Client: Which surface does my nanobody cover on this bacterial DUF3052 domain-containing protein?

Target: MAKNVGYAKRSLIDKLGLKSGHRACFHGAPDDYESTLGVLPEEVTVVRQLRGEFDFIQFFTDRRAVLGKRLPALKKALKKDGMLWVSWPKKASGVPTDVTEDVVRETALGNGLVDVKVAAVDDVWSGLKLVYRKRDR

Starting nanobody: EVQLVESGGGLVQPGGSLRLSCVGSGRGFGTSIVGWYRQAPGQEPEFLARITVVGKPYYADSVKGRFTISRDLAKSTVYLQMDYLKPEDTAVYYCNALILGRYTKAWGQGTQVTVSS

Consultant: It covers acidic loops around the target's Asp31, Asp62 and Asp123, and a helix-to-loop stretch from Ala92 to Val95. Numbering is sequential along each chain, with no antibody scheme. All structures and binding outcomes here are computed, not measured.

Client: Hypothetically, would Y58D with R102Y make binding worse or better?

Consultant: Far worse, by prediction, with no reliable pose. In the starting binder, CDR2's Tyr58 rests on the target's Ala92 and Gly94, and CDR3's Arg102 forms a salt bridge with Asp31. Losing either the ring or the positive charge could be responsible.

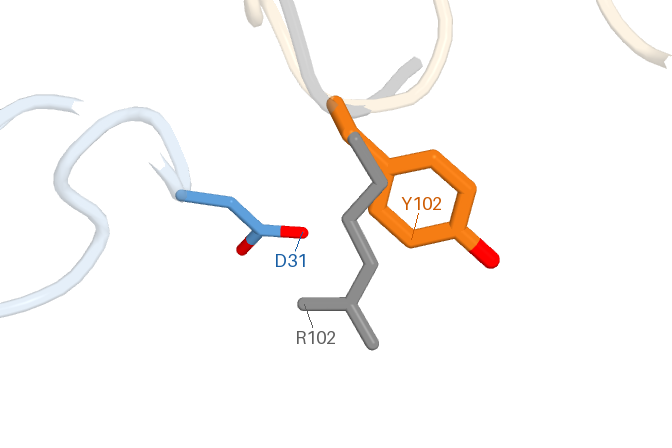
R102Y by the target's Asp31, with the old side chain gray, the new one orange and target residues blue. Each close-up shows one of several predicted models, with close polar atoms joined by dashes; a bond that most other predictions lack is treated as absent in the text.

Client: Should R50S, T52M and T104S count as a gain of binding?

Consultant: No, a predicted loss, and the pose is uncertain. The binder's Arg50 hydrogen-bonds to the target's Ala92 backbone, touches Ser93 and pairs with Asp123, a reach serine probably cannot match. Its Thr52 on Gly94 and Thr104 on Asp31 change too, so the cause is unclear.

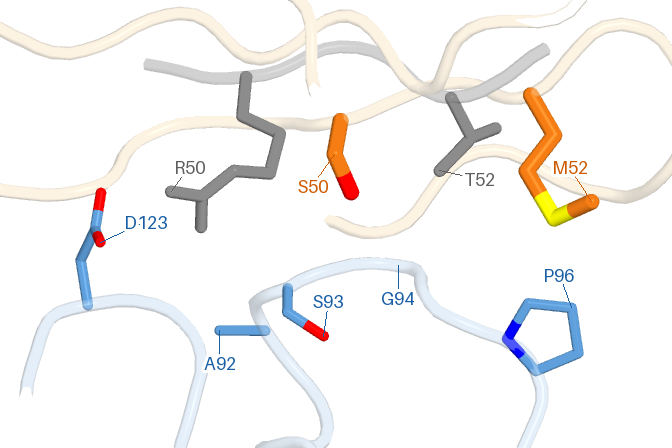
R50S and T52M near the target's Ala92, Gly94 and Asp123.

Client: Does the G28L, V53P, P57A variant outperform the starting design?

Consultant: Yes, it is predicted to, and becomes the best design so far. These CDR1 and CDR2 positions have no lasting target contact before or after, but the binder's Leu100 now meets the target's Val95. Altered loop shape might explain that.

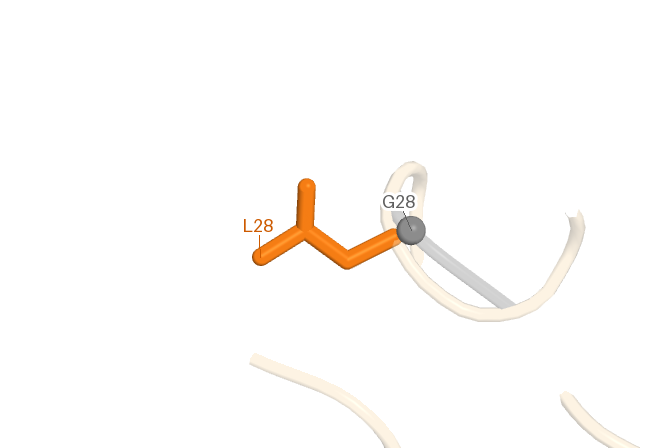
G28L, with no target residue near enough to draw.

Client: Building on that, would L98I with Y103R help or hurt?

Consultant: Hurt, in the prediction. In CDR3, Leu98 sits against the target's Val124, whereas isoleucine only grazes it and Val95. Tyr103 lies against Pro30 and Trp125 and hydrogen-bonds to Asp62. Arginine gains an Asp62 salt bridge and hydrogen bonds to the target's Gly28 and Phe60 backbones, but leaves Trp125. The new polar contacts apparently cannot offset the lost packing.

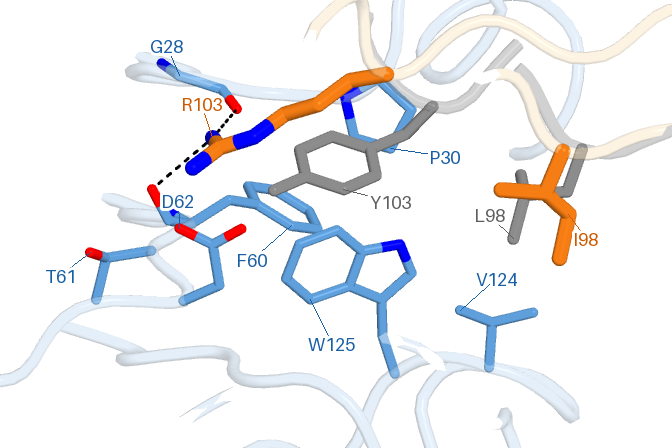
Y103R and L98I near the target's Pro30, Asp62, Val124 and Trp125.

Client: Is L98F with R102A a gain-of-binding variant?

Consultant: No, predicted binding falls sharply, and no dependable pose emerges. Phenylalanine may be too bulky for Leu98's place on the target's Val124, while alanine gives up the side chain that touched Asp31.

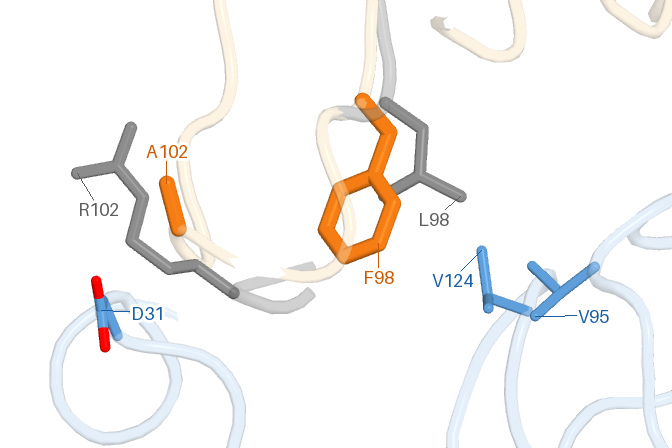
L98F and R102A laid onto the earlier design's pose, near the target's Asp31, Val95 and Val124.

Client: Does P53V with Y103F beat the best design so far?

Consultant: No, they are predicted to perform alike, so neither change is kept. Binder position 53 stays off the interface. Phe103 loses the hydrogen bond to the target's Asp62 but still packs against Pro30, Asp62 and Trp125, adding Val95. That suggests the ring matters more than its hydroxyl.

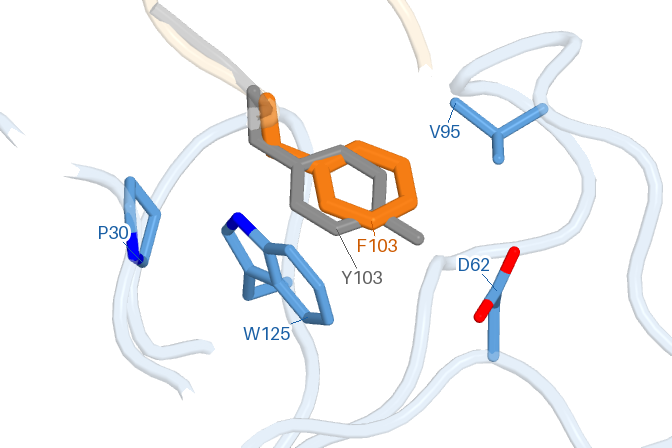
Y103F among the target's Pro30, Asp62, Val95 and Trp125.

Client: Would I33N, R50Y and Y103Q weaken or strengthen binding?

Consultant: They are expected to weaken it greatly, leaving the pose unresolved. Ile33, in CDR1, covers the target's Gly94 and Val95, which may suit polar asparagine poorly. The binder also loses Arg50's charge beside Asp123 and the ring at 103.

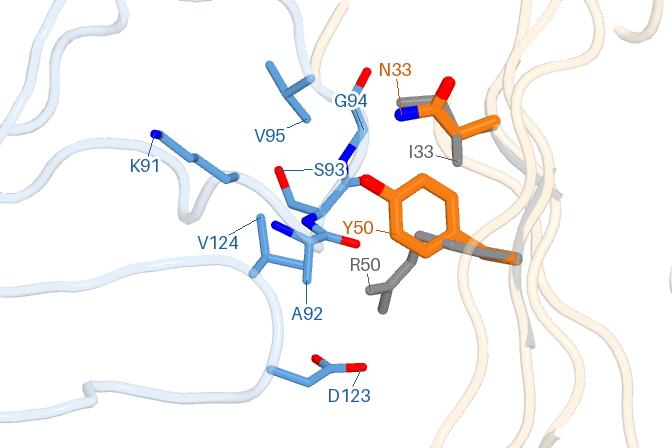
R50Y and I33N laid onto the earlier design's pose, near the target's Ala92, Val95 and Asp123.

Client: Should I33N with Y103I be considered a gain?

Consultant: No, a large predicted loss, without a trustworthy pose, even with the binder's Arg50 intact. Asparagine again replaces a nonpolar contact with the target's Val95, and isoleucine, though hydrophobic, may lack the flat face that fits against Pro30 and Trp125.

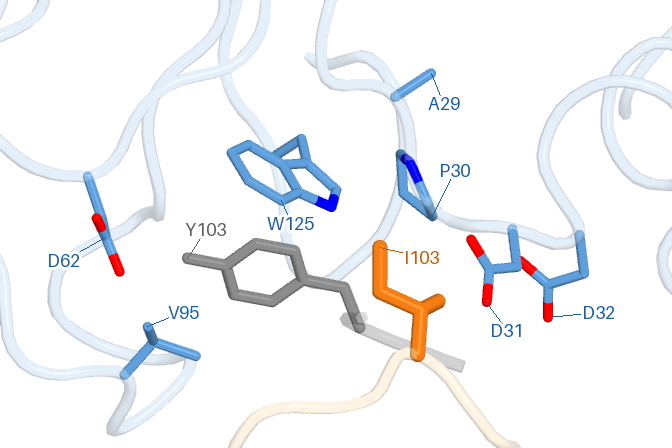
Y103I laid onto the earlier design's pose, near the target's Pro30, Asp62 and Trp125.

Client: Does T52N, L100F and K105R outperform the best design so far?

Consultant: No, it underperforms in the prediction. Asn52 only brushes the target's Gly94, where threonine sat snugly, and Phe100 loses leucine's contact with Val95. Arg105, in CDR3, keeps lysine's salt bridge to Asp123 and adds Asp122, seemingly too little to compensate.

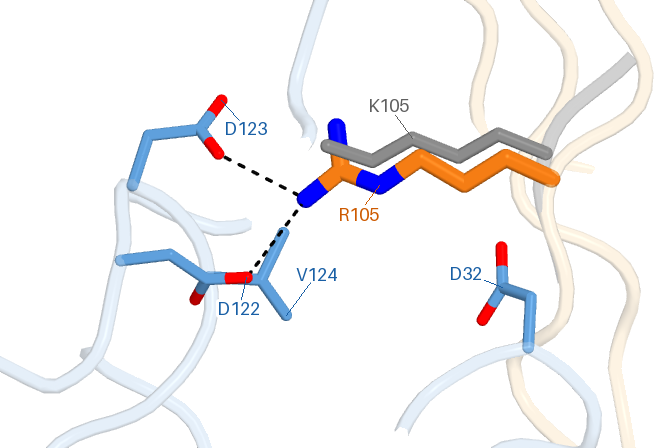
K105R near the target's Asp32, Asp122 and Asp123.

Client: Would Y58H, L98I and Y103I make it worse or better?

Consultant: Much worse, as modelled, with no settled pose. The binder's packing on the target's Ala92 and Gly94, on Val124, and on Pro30 and Trp125 is altered all at once. Similar size or hydrophobicity may not preserve the fit.

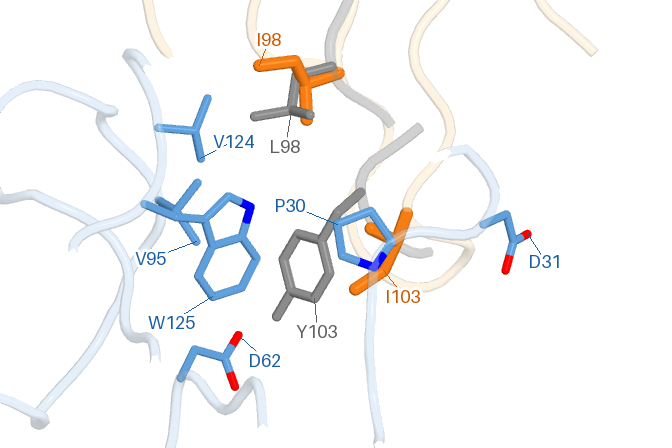
Y103I and L98I laid onto the earlier design's pose, near the target's Pro30, Val124 and Trp125.

Client: Do R50M, L98D and T104L amount to a gain?

Consultant: No, computed binding drops steeply, and the placement is unreliable. Methionine cannot reproduce Arg50's salt bridge to the target's Asp123. Aspartate at 98 would bring negative charge to nonpolar Val124, beside acidic residues, and Leu104 offers Asp31 no polar partner.

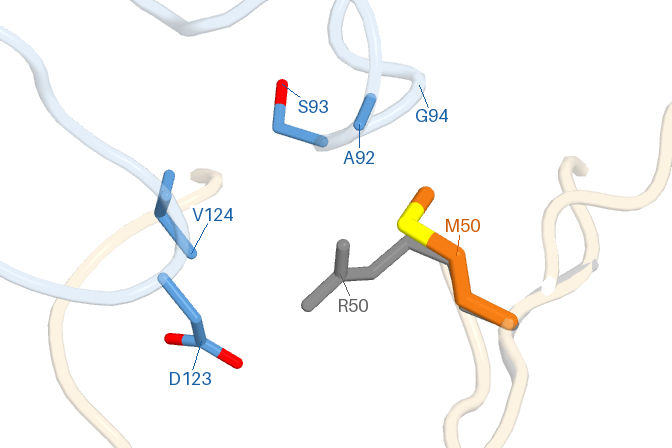
R50M laid onto the earlier design's pose, near the target's Ala92, Ser93 and Asp123.

Client: Does L98Y with Y103F surpass the best design so far?

Consultant: No, it is predicted to fall far short, with no convincing pose. Since Y103F was tolerated alongside P53V, suspicion falls on Tyr98, whose ring may not fit where leucine meets the target's Val124.

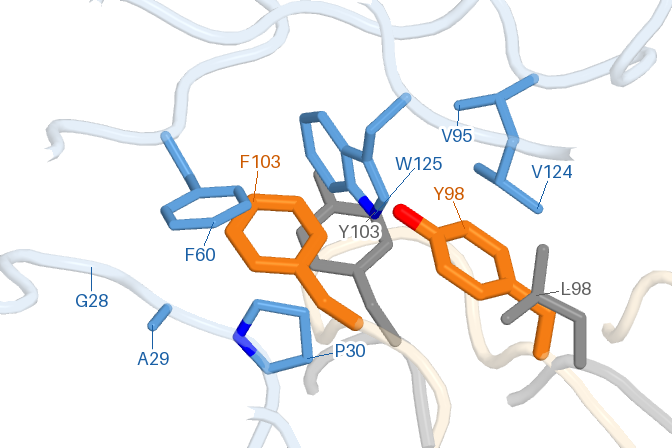
Y103F and L98Y near the target's Pro30, Val95, Val124 and Trp125.

Client: Would I33L, R50F and Y58F improve or impair binding?

Consultant: Impair it severely, by prediction, and the pose is in doubt. Leu33 and Phe58 are mild substitutions facing the target's Ala92 to Val95 stretch. Phe50 can form neither arginine's hydrogen bond to Ala92 nor its Asp123 salt bridge, making it the likeliest cause, though it is not isolated.

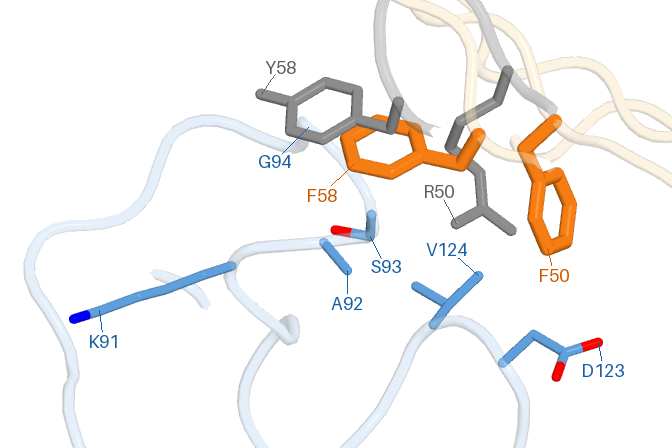
R50F and Y58F near the target's Ala92, Gly94 and Asp123.

Client: Should G30S with G101P be considered a gain?

Consultant: Yes, a predicted gain, and this becomes the best design so far. Neither binder position holds a steady target contact, before or after. Elsewhere, Tyr103 picks up the target's Val95, Thr104 trades packing on Asp31 for a hydrogen bond, and Lys105 leaves Asp123 for Asp32. Replacing flexible glycines may steady CDR1 and CDR3.

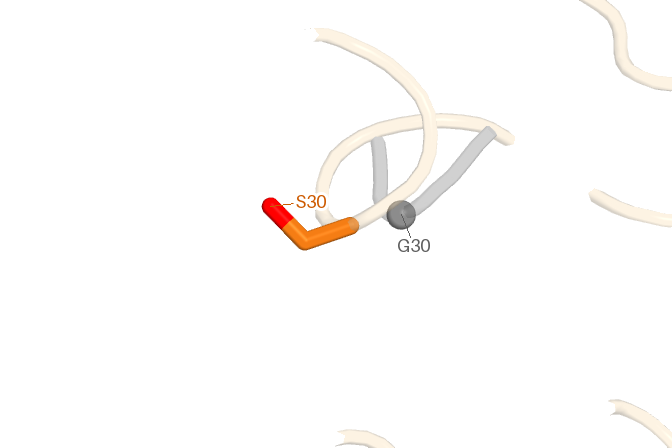
G30S, with no target residue within drawing range.

Client: Does T52F with L98N outperform that design?

Consultant: No, it is expected to bind far worse, with no credible pose. Phenylalanine may crowd the target's Gly94 where Thr52 fitted, and asparagine replaces Leu98's hydrophobic contact with Val124.

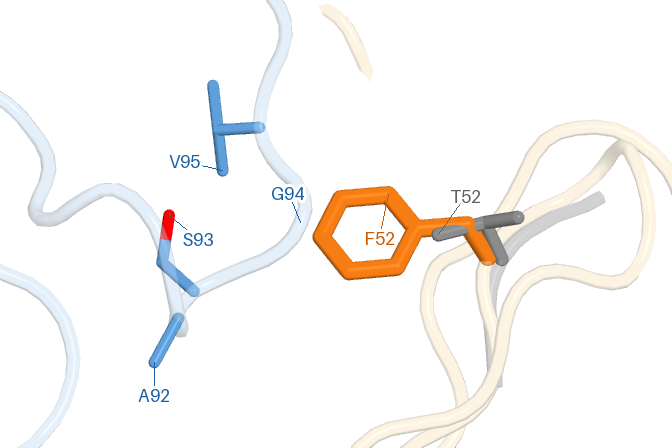
T52F laid onto the earlier design's pose, near the target's Ala92, Gly94 and Val95.

Client: Which design is best overall?

Consultant: The one carrying G28L, G30S, V53P, P57A and G101P. It is predicted to bind far better than the start, although its modelled interface is only moderately certain.

Final nanobody: EVQLVESGGGLVQPGGSLRLSCVGSGRLFSTSIVGWYRQAPGQEPEFLARITPVGKAYYADSVKGRFTISRDLAKSTVYLQMDYLKPEDTAVYYCNALILPRYTKAWGQGTQVTVSS

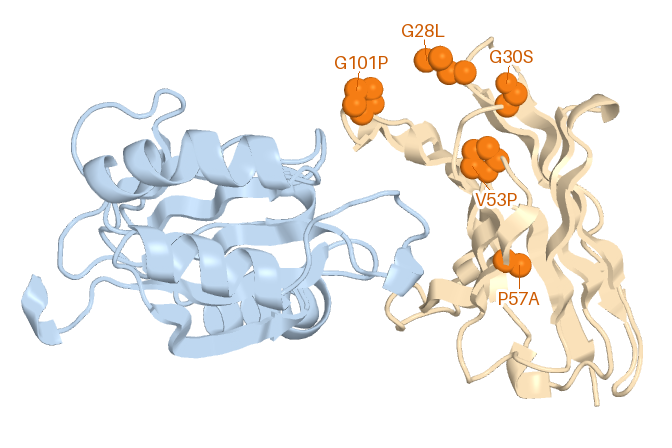
The final complex, with the target pale blue, the binder pale orange and side chains differing from the start as orange spheres.

Client: What does this target want from a binder?

Consultant: The predictions favor polar partners for its aspartates: the binder's Arg50 and framework Tyr37 for Asp123, Thr104 for Asp31 and Lys105 for Asp32. They also favor closely fitted packing: Ile33 and Leu100 on Val95, Leu98 on Val124, compact Thr52 on Gly94, Tyr58 on Ala92 and Gly94, and an aromatic ring at 103 against Pro30 and Trp125.

The predicted gains come from loop positions outside the contact surface. Because changes came in groups, individual effects remain inferences, but the predictions argue against replacing Arg50 or Leu98, removing the ring at 103, putting polar asparagine at 33, enlarging 52, or trading packing for extra salt bridges.